# Nanobody variants against Trichuris major sperm protein

Target, Trichuris major sperm protein: MAAQDEVKTQPDKRFSFNAPYSKDQVYAIRLTDDGPKPVMWTIQSTAPDRIKFSAENGYLPPTESTNVTVTLNPFEFKDGLNDRFNIEWINVPDDGPKAFDMEYMQKCDVIKKKVITIHYNL

Starting nanobody, numbered sequentially along the chain: QVQLVESGGGSVQAGGSLRLSCAASGKTLDDYDMGWFRQAPGKEREGVAALNTFDGRTYYADSVKGRFTVSLDNAKNTVYLQMNSLKPEDTALYYCAAFNRTVVKKLLAENVDYWGQGTQVTVSA

Co-folded model of the target and the binder:
């Protein structure tokens, strides 16, 4: 297994939202398959009640990118939140599925991950 | 880079309990899945227990299930292994492990990104 991460994200390590938190905010995270094999991916957050994604999973051929829209719903902001995005993926072998397949992904012994911290600007 | 330091090892009679600690420095443990491995003399290093820090799910080797509990204290940046009902077969060097790049599902040593130096547990009959 190669040591480098096949999935690159923009932003890379930190995703920011901005005050005030009284209306929907809409942003995007860009996922890129920077490896030689297709990937199946999922994205989740620690705050699914207020953070929504336009797609929670997908399939990326090599070198391709996708933008996932991130919507933050209104909420009562409190200091000390420790929210994160968790992105998980597998490399799809040549004889594997040609589209996202949750059951296939869940059977894999090795699932890669990347955690992105969420910053709430004041 | 996270650095992991285990403590809490020692000698105990069969049926006893020990609590291992793994203190982390450099980074918070929230970003890592965490695990415990052990190695008895002449044997391969084996996975014991693990915690997925994103969703809180835990995994245990069959040989320790029901006796060992893994937990995390975010305030102290420390992962614990509570070992109850210890058996002589539990005698080993115990290692703390962190998984930065993979989801912990199968306790495979090759997926570990960071290792502690180990703490010895000895269980006498």
């Amino acid at each position: 297994m190669a040591a480098q991460d096949e999935v690159k994200t923009q932003p890379d390590k930190r995703f920011s939202f901005n005050a005030p938190y009284s209306k929907d905010q809409v942003y995007a995270i860009r996922l890129t398959d920077d490896g030689p094999k297709p990937v199946m991916w999922t994205i989740q957050s620690t705050a699914p009640d207020r953070i929504k994604f336009s797609a929670e999973n997908g399939y990326l051929p090599p070198t391709e990118s996708t933008n996932v829209t991130v919507t933050l719903n209104p909420f009562e902001f409190k200091d000390g939140l420790n929210d994160r995005f968790n992105i998980e993926w597998i490399n799809v072998p040549d004889d594997g599925p040609k589209a996202f397949d949750m059951e296939y992904m869940q059977k894999c012994d090795v699932i890669k991950k990347k955690v992105i911290t969420i910053h709430y600007n004041l | 880079q996270v650095q992991l330091v285990e403590s809490g090892g020692g000698s105990v009679q069969a049926g006893g309990s020990l609590r291992l600690s793994c203190a982390a420095s450099g980074k918070t443990l929230d970003d890592y899945d965490m695990g415990w491995f052990r190695q008895a003399p002449g044997k391969e290093r084996e996975g014991v227990a693990a915690l997925n820090t994103f969703d809180g799910r835990t995994y245990y080797a069959d040989s320790v299930k029901g006796r060992f509990t893994v937990s995390l204290d975010n305030a102290k940046n420390t992962v614990y292994l509570q070992m109850n009902s210890l058996k002589p077969e539990d005698t080993a060097l115990y290692y703390c492990a962190a998984f930065n790049r993979t989801v912990v599902k199968k306790l495979l040593a090759e997926n570990v990104d960071y290792w502690g130096q180990g703490t010895q547990v000895t269980v006498s009959a």

All structures and outcomes here were computed predictions, and none was measured in an assay.

1. The first variant made N100Q in CDR3, where Asn100 only grazed target Lys113. The mutation raised predicted affinity, and the variant became the parent. Gln100 also made only marginal contact with Lys113, so the contacts did not explain the gain.

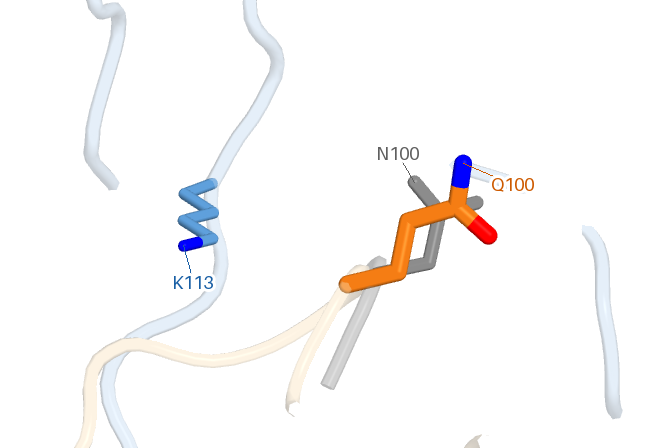
N100Q beside target Lys113, with the old side chain gray, the new one orange and target residues blue. The close-ups each come from a single predicted structure, whose polar contacts are dashed; only those that persist from model to model count as bonds in the text.

2. T102I and K106R were combined in CDR3. Thr102 lightly brushed target residues Val110 through Lys113, while Lys106 lay against target Asp109 and formed a salt bridge with it. The predicted outcome for target engagement was a large loss, and the parent was kept. The variant could not be placed reliably on the target. Either removing a hydroxyl or introducing the broader arginine head may have been responsible.

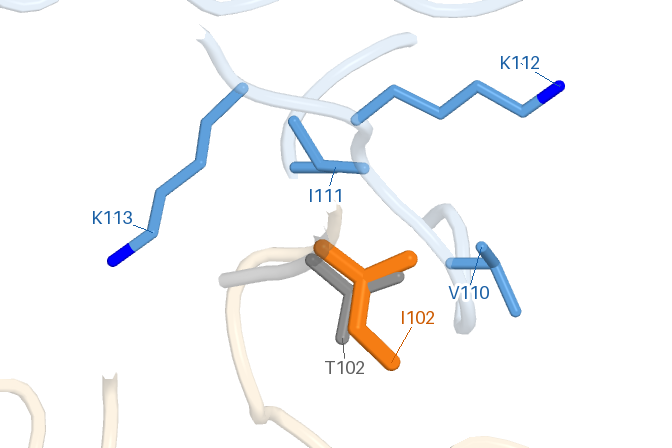
T102I with target Val110, Ile111, Lys112 and Lys113.

3. D33K in CDR1 came with F54N in CDR2. Asp33 formed a salt bridge with target Lys113, and Phe54 rested on target Gln44, Ser45, Thr46 and Asn86. Modelled binding worsened sharply, and both mutations were dropped. No dependable pose emerged. Lysine would face a like charge and asparagine would cover less surface than the ring, so either could have hurt.

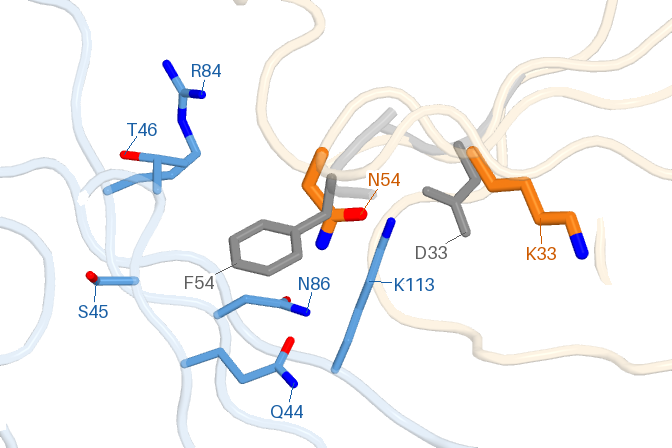
D33K and F54N, overlaid on the parent's pose, with target Gln44, Ser45, Thr46, Arg84, Asn86 and Lys113.

4. R101D reversed the charge of CDR3 Arg101, whose backbone hydrogen-bonded to that of target Lys113. It lowered predicted affinity and was not kept. The backbone bond survived, but Asp101 lay close to target Asp5, suggesting repulsion between the two carboxylates.

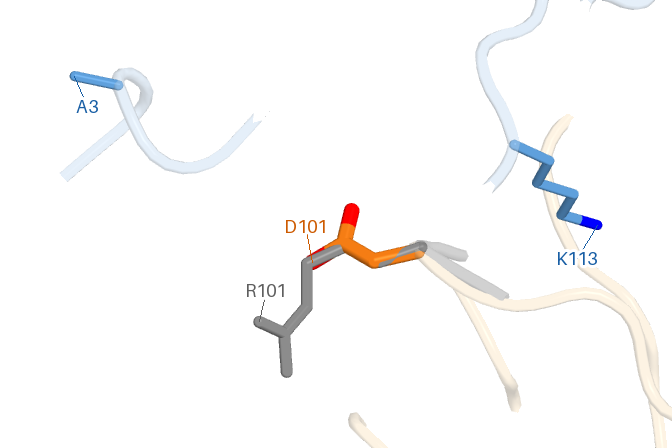
R101D with target Ala3 and Lys113.

5. D30S and D31T removed two acids from CDR1. Asp30 hydrogen-bonded to target Asn82 and leaned on target Arg84 in a salt bridge, while Asp31 scarcely reached target Lys113 and Val115. The computed outcome was an improvement, and both mutations entered the parent. Ser30 gave up the salt bridge but hydrogen-bonded to Asn82 and had a backbone hydrogen bond with Arg84. Thr31 settled against Val115, a nonpolar neighbor that probably suited its methyl group better than a carboxylate, although neither mutation was tested alone.

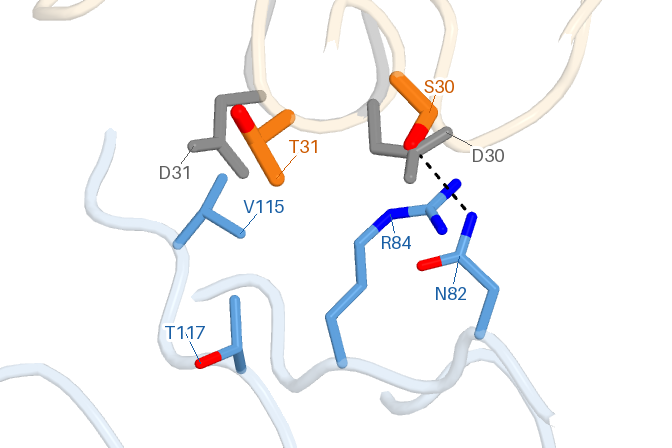
D30S and D31T with target Asn82, Arg84, Val115 and Thr117.

6. F54G was paired with V103Y. Phe54 covered the target patch around Thr46. Val103, in CDR3, nestled among target Glu88, Ile111 and Lys113 and shared a backbone hydrogen bond with Ile111. Predicted binding became much worse, and the parent stood. No binding geometry was trustworthy. Glycine removed the ring's packing surface, and tyrosine may have been too large for the valine's place.

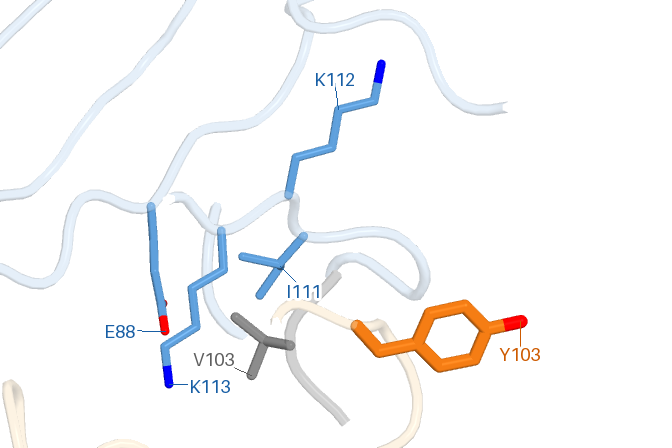
V103Y with target Glu88, Ile111, Lys112 and Lys113.

7. V104T altered a CDR3 valine that had no persistent target contact. It reduced predicted affinity and was discarded. Thr104 had no lasting contact either, but neighboring binder Lys105 lost its packing against target Ile111. Replacing a methyl with a hydroxyl may have acted indirectly, through the shape of the loop.

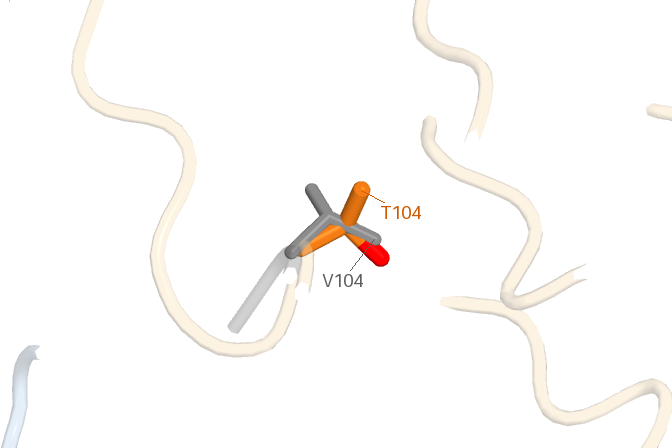
V104T, with no target residue near enough to draw.

8. T31R and V103G replaced Thr31, which lay against target Val115, and Val103, which touched target Glu88, Ile111 and Lys113. The modelled result was a large loss of engagement, so neither was retained. The complex was too uncertain to assign contacts. Arginine may have fitted poorly near the target's basic residues, while glycine would remove packing and could loosen CDR3.

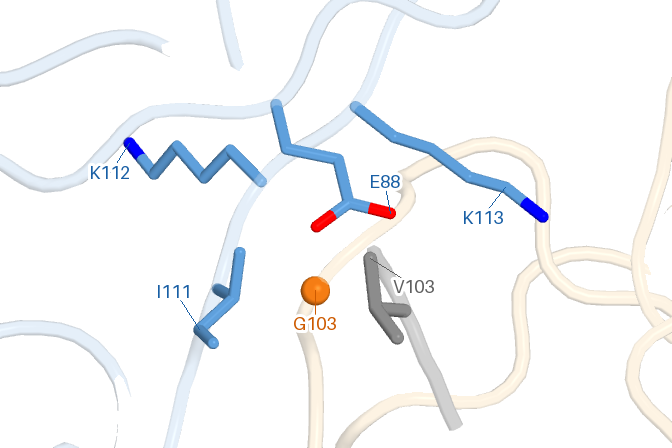
V103G, overlaid on the parent's pose, with target Glu88, Ile111, Lys112 and Lys113.

9. F54S and V103R put polar side chains in place of Phe54, on the target's Thr46 patch, and Val103, beside target Glu88, Ile111 and Lys113. Computed binding worsened greatly, leaving the parent unchanged. Again no reliable pose was found. Lost nonpolar packing was a plausible cause, and any attraction of arginine to Glu88 may have been offset by Lys113.

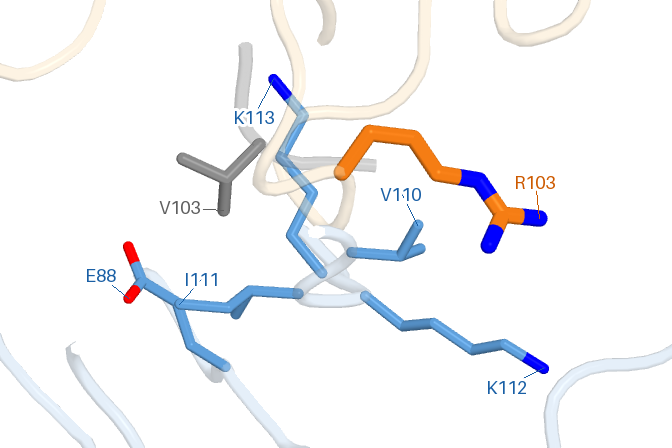
V103R, overlaid on the parent's pose, with target Glu88 and Val110 through Lys113.

10. R101V and L108E both fell in CDR3. Arg101 paired its backbone with target Lys113, and Leu108 had no regular target contact. Together they raised predicted affinity and were carried forward. Val101 packed against target Val110 and Ile111, Glu108 still lacked a stable contact, and the pose shifted. Binder Asp33 gained packing and binder Asn52 a hydrogen bond with target Lys113, while Phe54 reached target Arg84. Hydrogen bonds from binder Ser30 to target Asn82 and from binder Phe99 to target Lys113 disappeared, as did Val103's packing against target Glu88. CDR3 appeared to have slipped by one residue, since Thr102 now made the backbone bond to Ile111. Valine plausibly suited that nonpolar stretch, but a role for L108E could not be excluded.

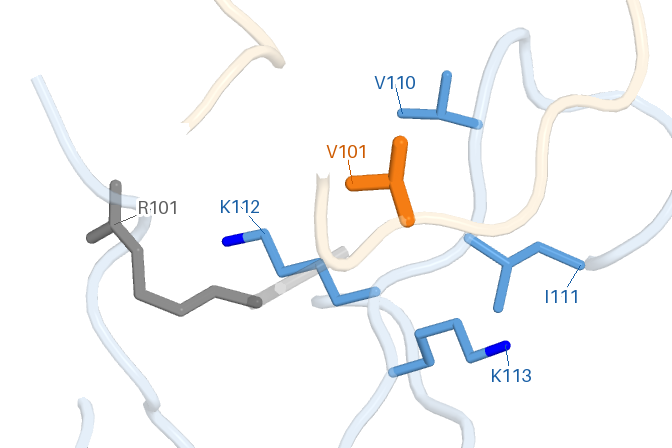
R101V, with the old binder overlaid on the new pose, beside target Val110, Ile111, Lys112 and Lys113.

11. L29P in CDR1 accompanied K106L. Leu29 just grazed target Arg84, and Lys106 rested against target Asp109. The expected effect on engagement was a large loss, and the parent remained. The variant had no credible placement. Proline may have distorted CDR1, and leucine removed a positive charge next to a target acid.

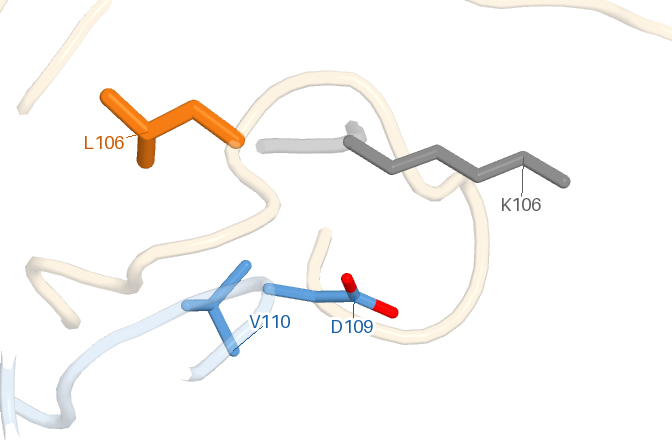
K106L, overlaid on the parent's pose, with target Asp109 and Val110.

12. T102Y replaced Thr102, which hydrogen-bonded to target Glu88 and paired its backbone with target Ile111. Predicted binding fell steeply, and threonine was kept. Tyr102 preserved the backbone bond and packed against Ile111, but the Glu88 bond was gone. Tyrosine's hydroxyl sits much farther from the backbone, so the site probably favored threonine's short reach over extra packing.

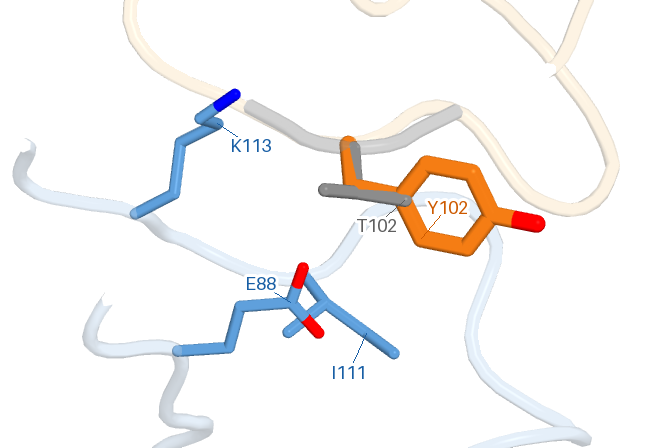
T102Y with target Glu88, Ile111 and Lys113.

13. S30Y was made with F54L. Ser30 had a backbone hydrogen bond with target Arg84, and Phe54 spanned target Gln44, Ser45, Thr46, Arg84 and Asn86. The pair lowered predicted affinity and was set aside. Tyr30 kept the backbone bond, hydrogen-bonded to target Asn82 and lay against both Asn82 and Arg84. Leu54 reached only Thr46 and Asn86. Losing the broad ring may have outweighed tyrosine's added contacts, though their effects were not separated.

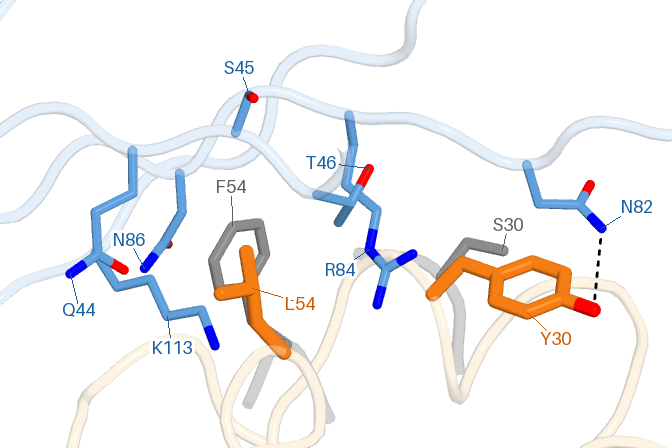
S30Y and F54L with target Gln44, Ser45, Thr46, Asn82, Arg84, Asn86 and Lys113.

14. S30G and N111S shortened Ser30, with its backbone bond to target Arg84, and CDR3 Asn111, which packed against target Val110. The computed outcome was a loss, and neither was adopted. Gly30 only skimmed target Arg84 and Val115, and Ser111 hardly reached Val110. A more flexible CDR1, reduced packing or both could account for it.

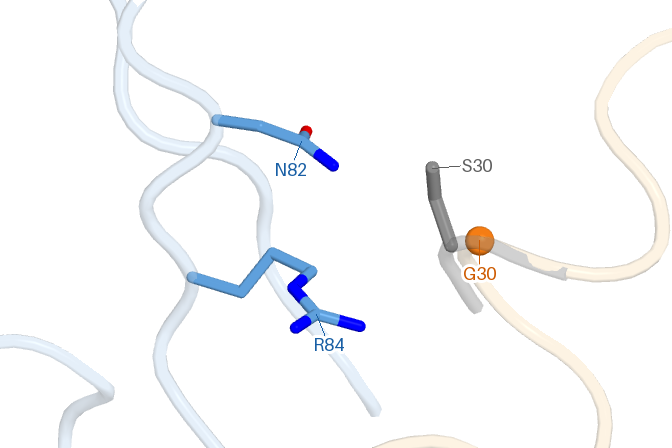
S30G with target Asn82 and Arg84.

15. V112L enlarged CDR3 Val112, which had no sustained contact with the target. Modelled binding worsened, and the parent was retained. Leu112 made no stable contact either, so the interface offered no explanation.

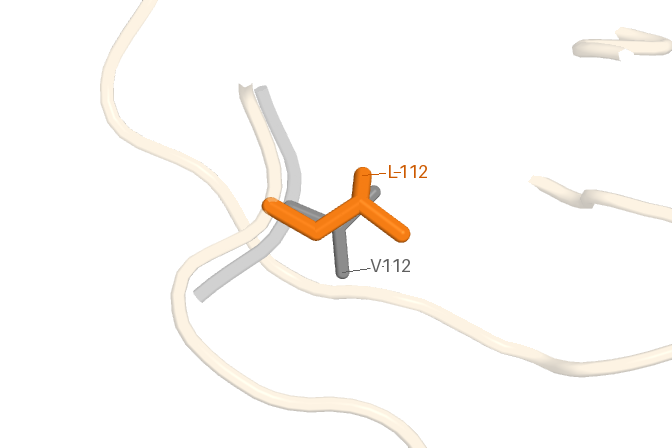
V112L, with no target residue close enough to be shown.

The best design was variant 10, carrying D30S, D31T, N100Q, R101V and L108E. It was predicted to bind far better than the starting nanobody, with a confidently modelled interface.

Final sequence: QVQLVESGGGSVQAGGSLRLSCAASGKTLSTYDMGWFRQAPGKEREGVAALNTFDGRTYYADSVKGRFTVSLDNAKNTVYLQMNSLKPEDTALYYCAAFQVTVVKKLEAENVDYWGQGTQVTVSA

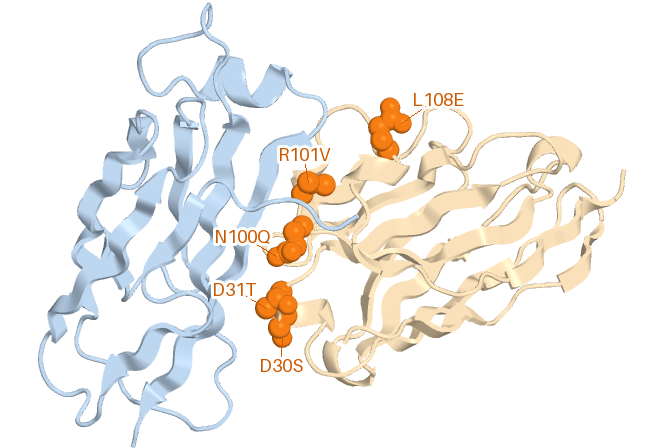
The final complex, with the target pale blue, the binder pale orange and side chains that differ from the start as orange spheres.

Overall, the predictions favored a CDR3 running along target Asp109 through Lys113, held by backbone hydrogen bonds from binder Gln100, Thr102, Val104 and Lys105. In that pose, compact nonpolar Val101 and Val104 met target Ile111, binder Asn111 covered target Val110, and Lys105 and Lys106 lay against acidic target Asp109. Binder position 102 favored a short hydroxyl side chain for target Glu88, which also formed a salt bridge with binder Arg57.

Outside CDR3, the favored binder offered target Lys113 an acid at 33 and a hydrogen-bonding partner at 52. It kept an aromatic ring at 54 over the target's Thr46 patch, and small, neutral polar residues at 30 and 31 beside target Arg84 and Val115.

Single mutations argued against aspartate at binder position 101, tyrosine at 102, threonine at 104 and leucine at 112. Every variant replacing binder Asp33, Phe54, Val103 or Lys106 also lost predicted affinity, but each carried a second mutation, and Val103 was varied only before the pose shifted.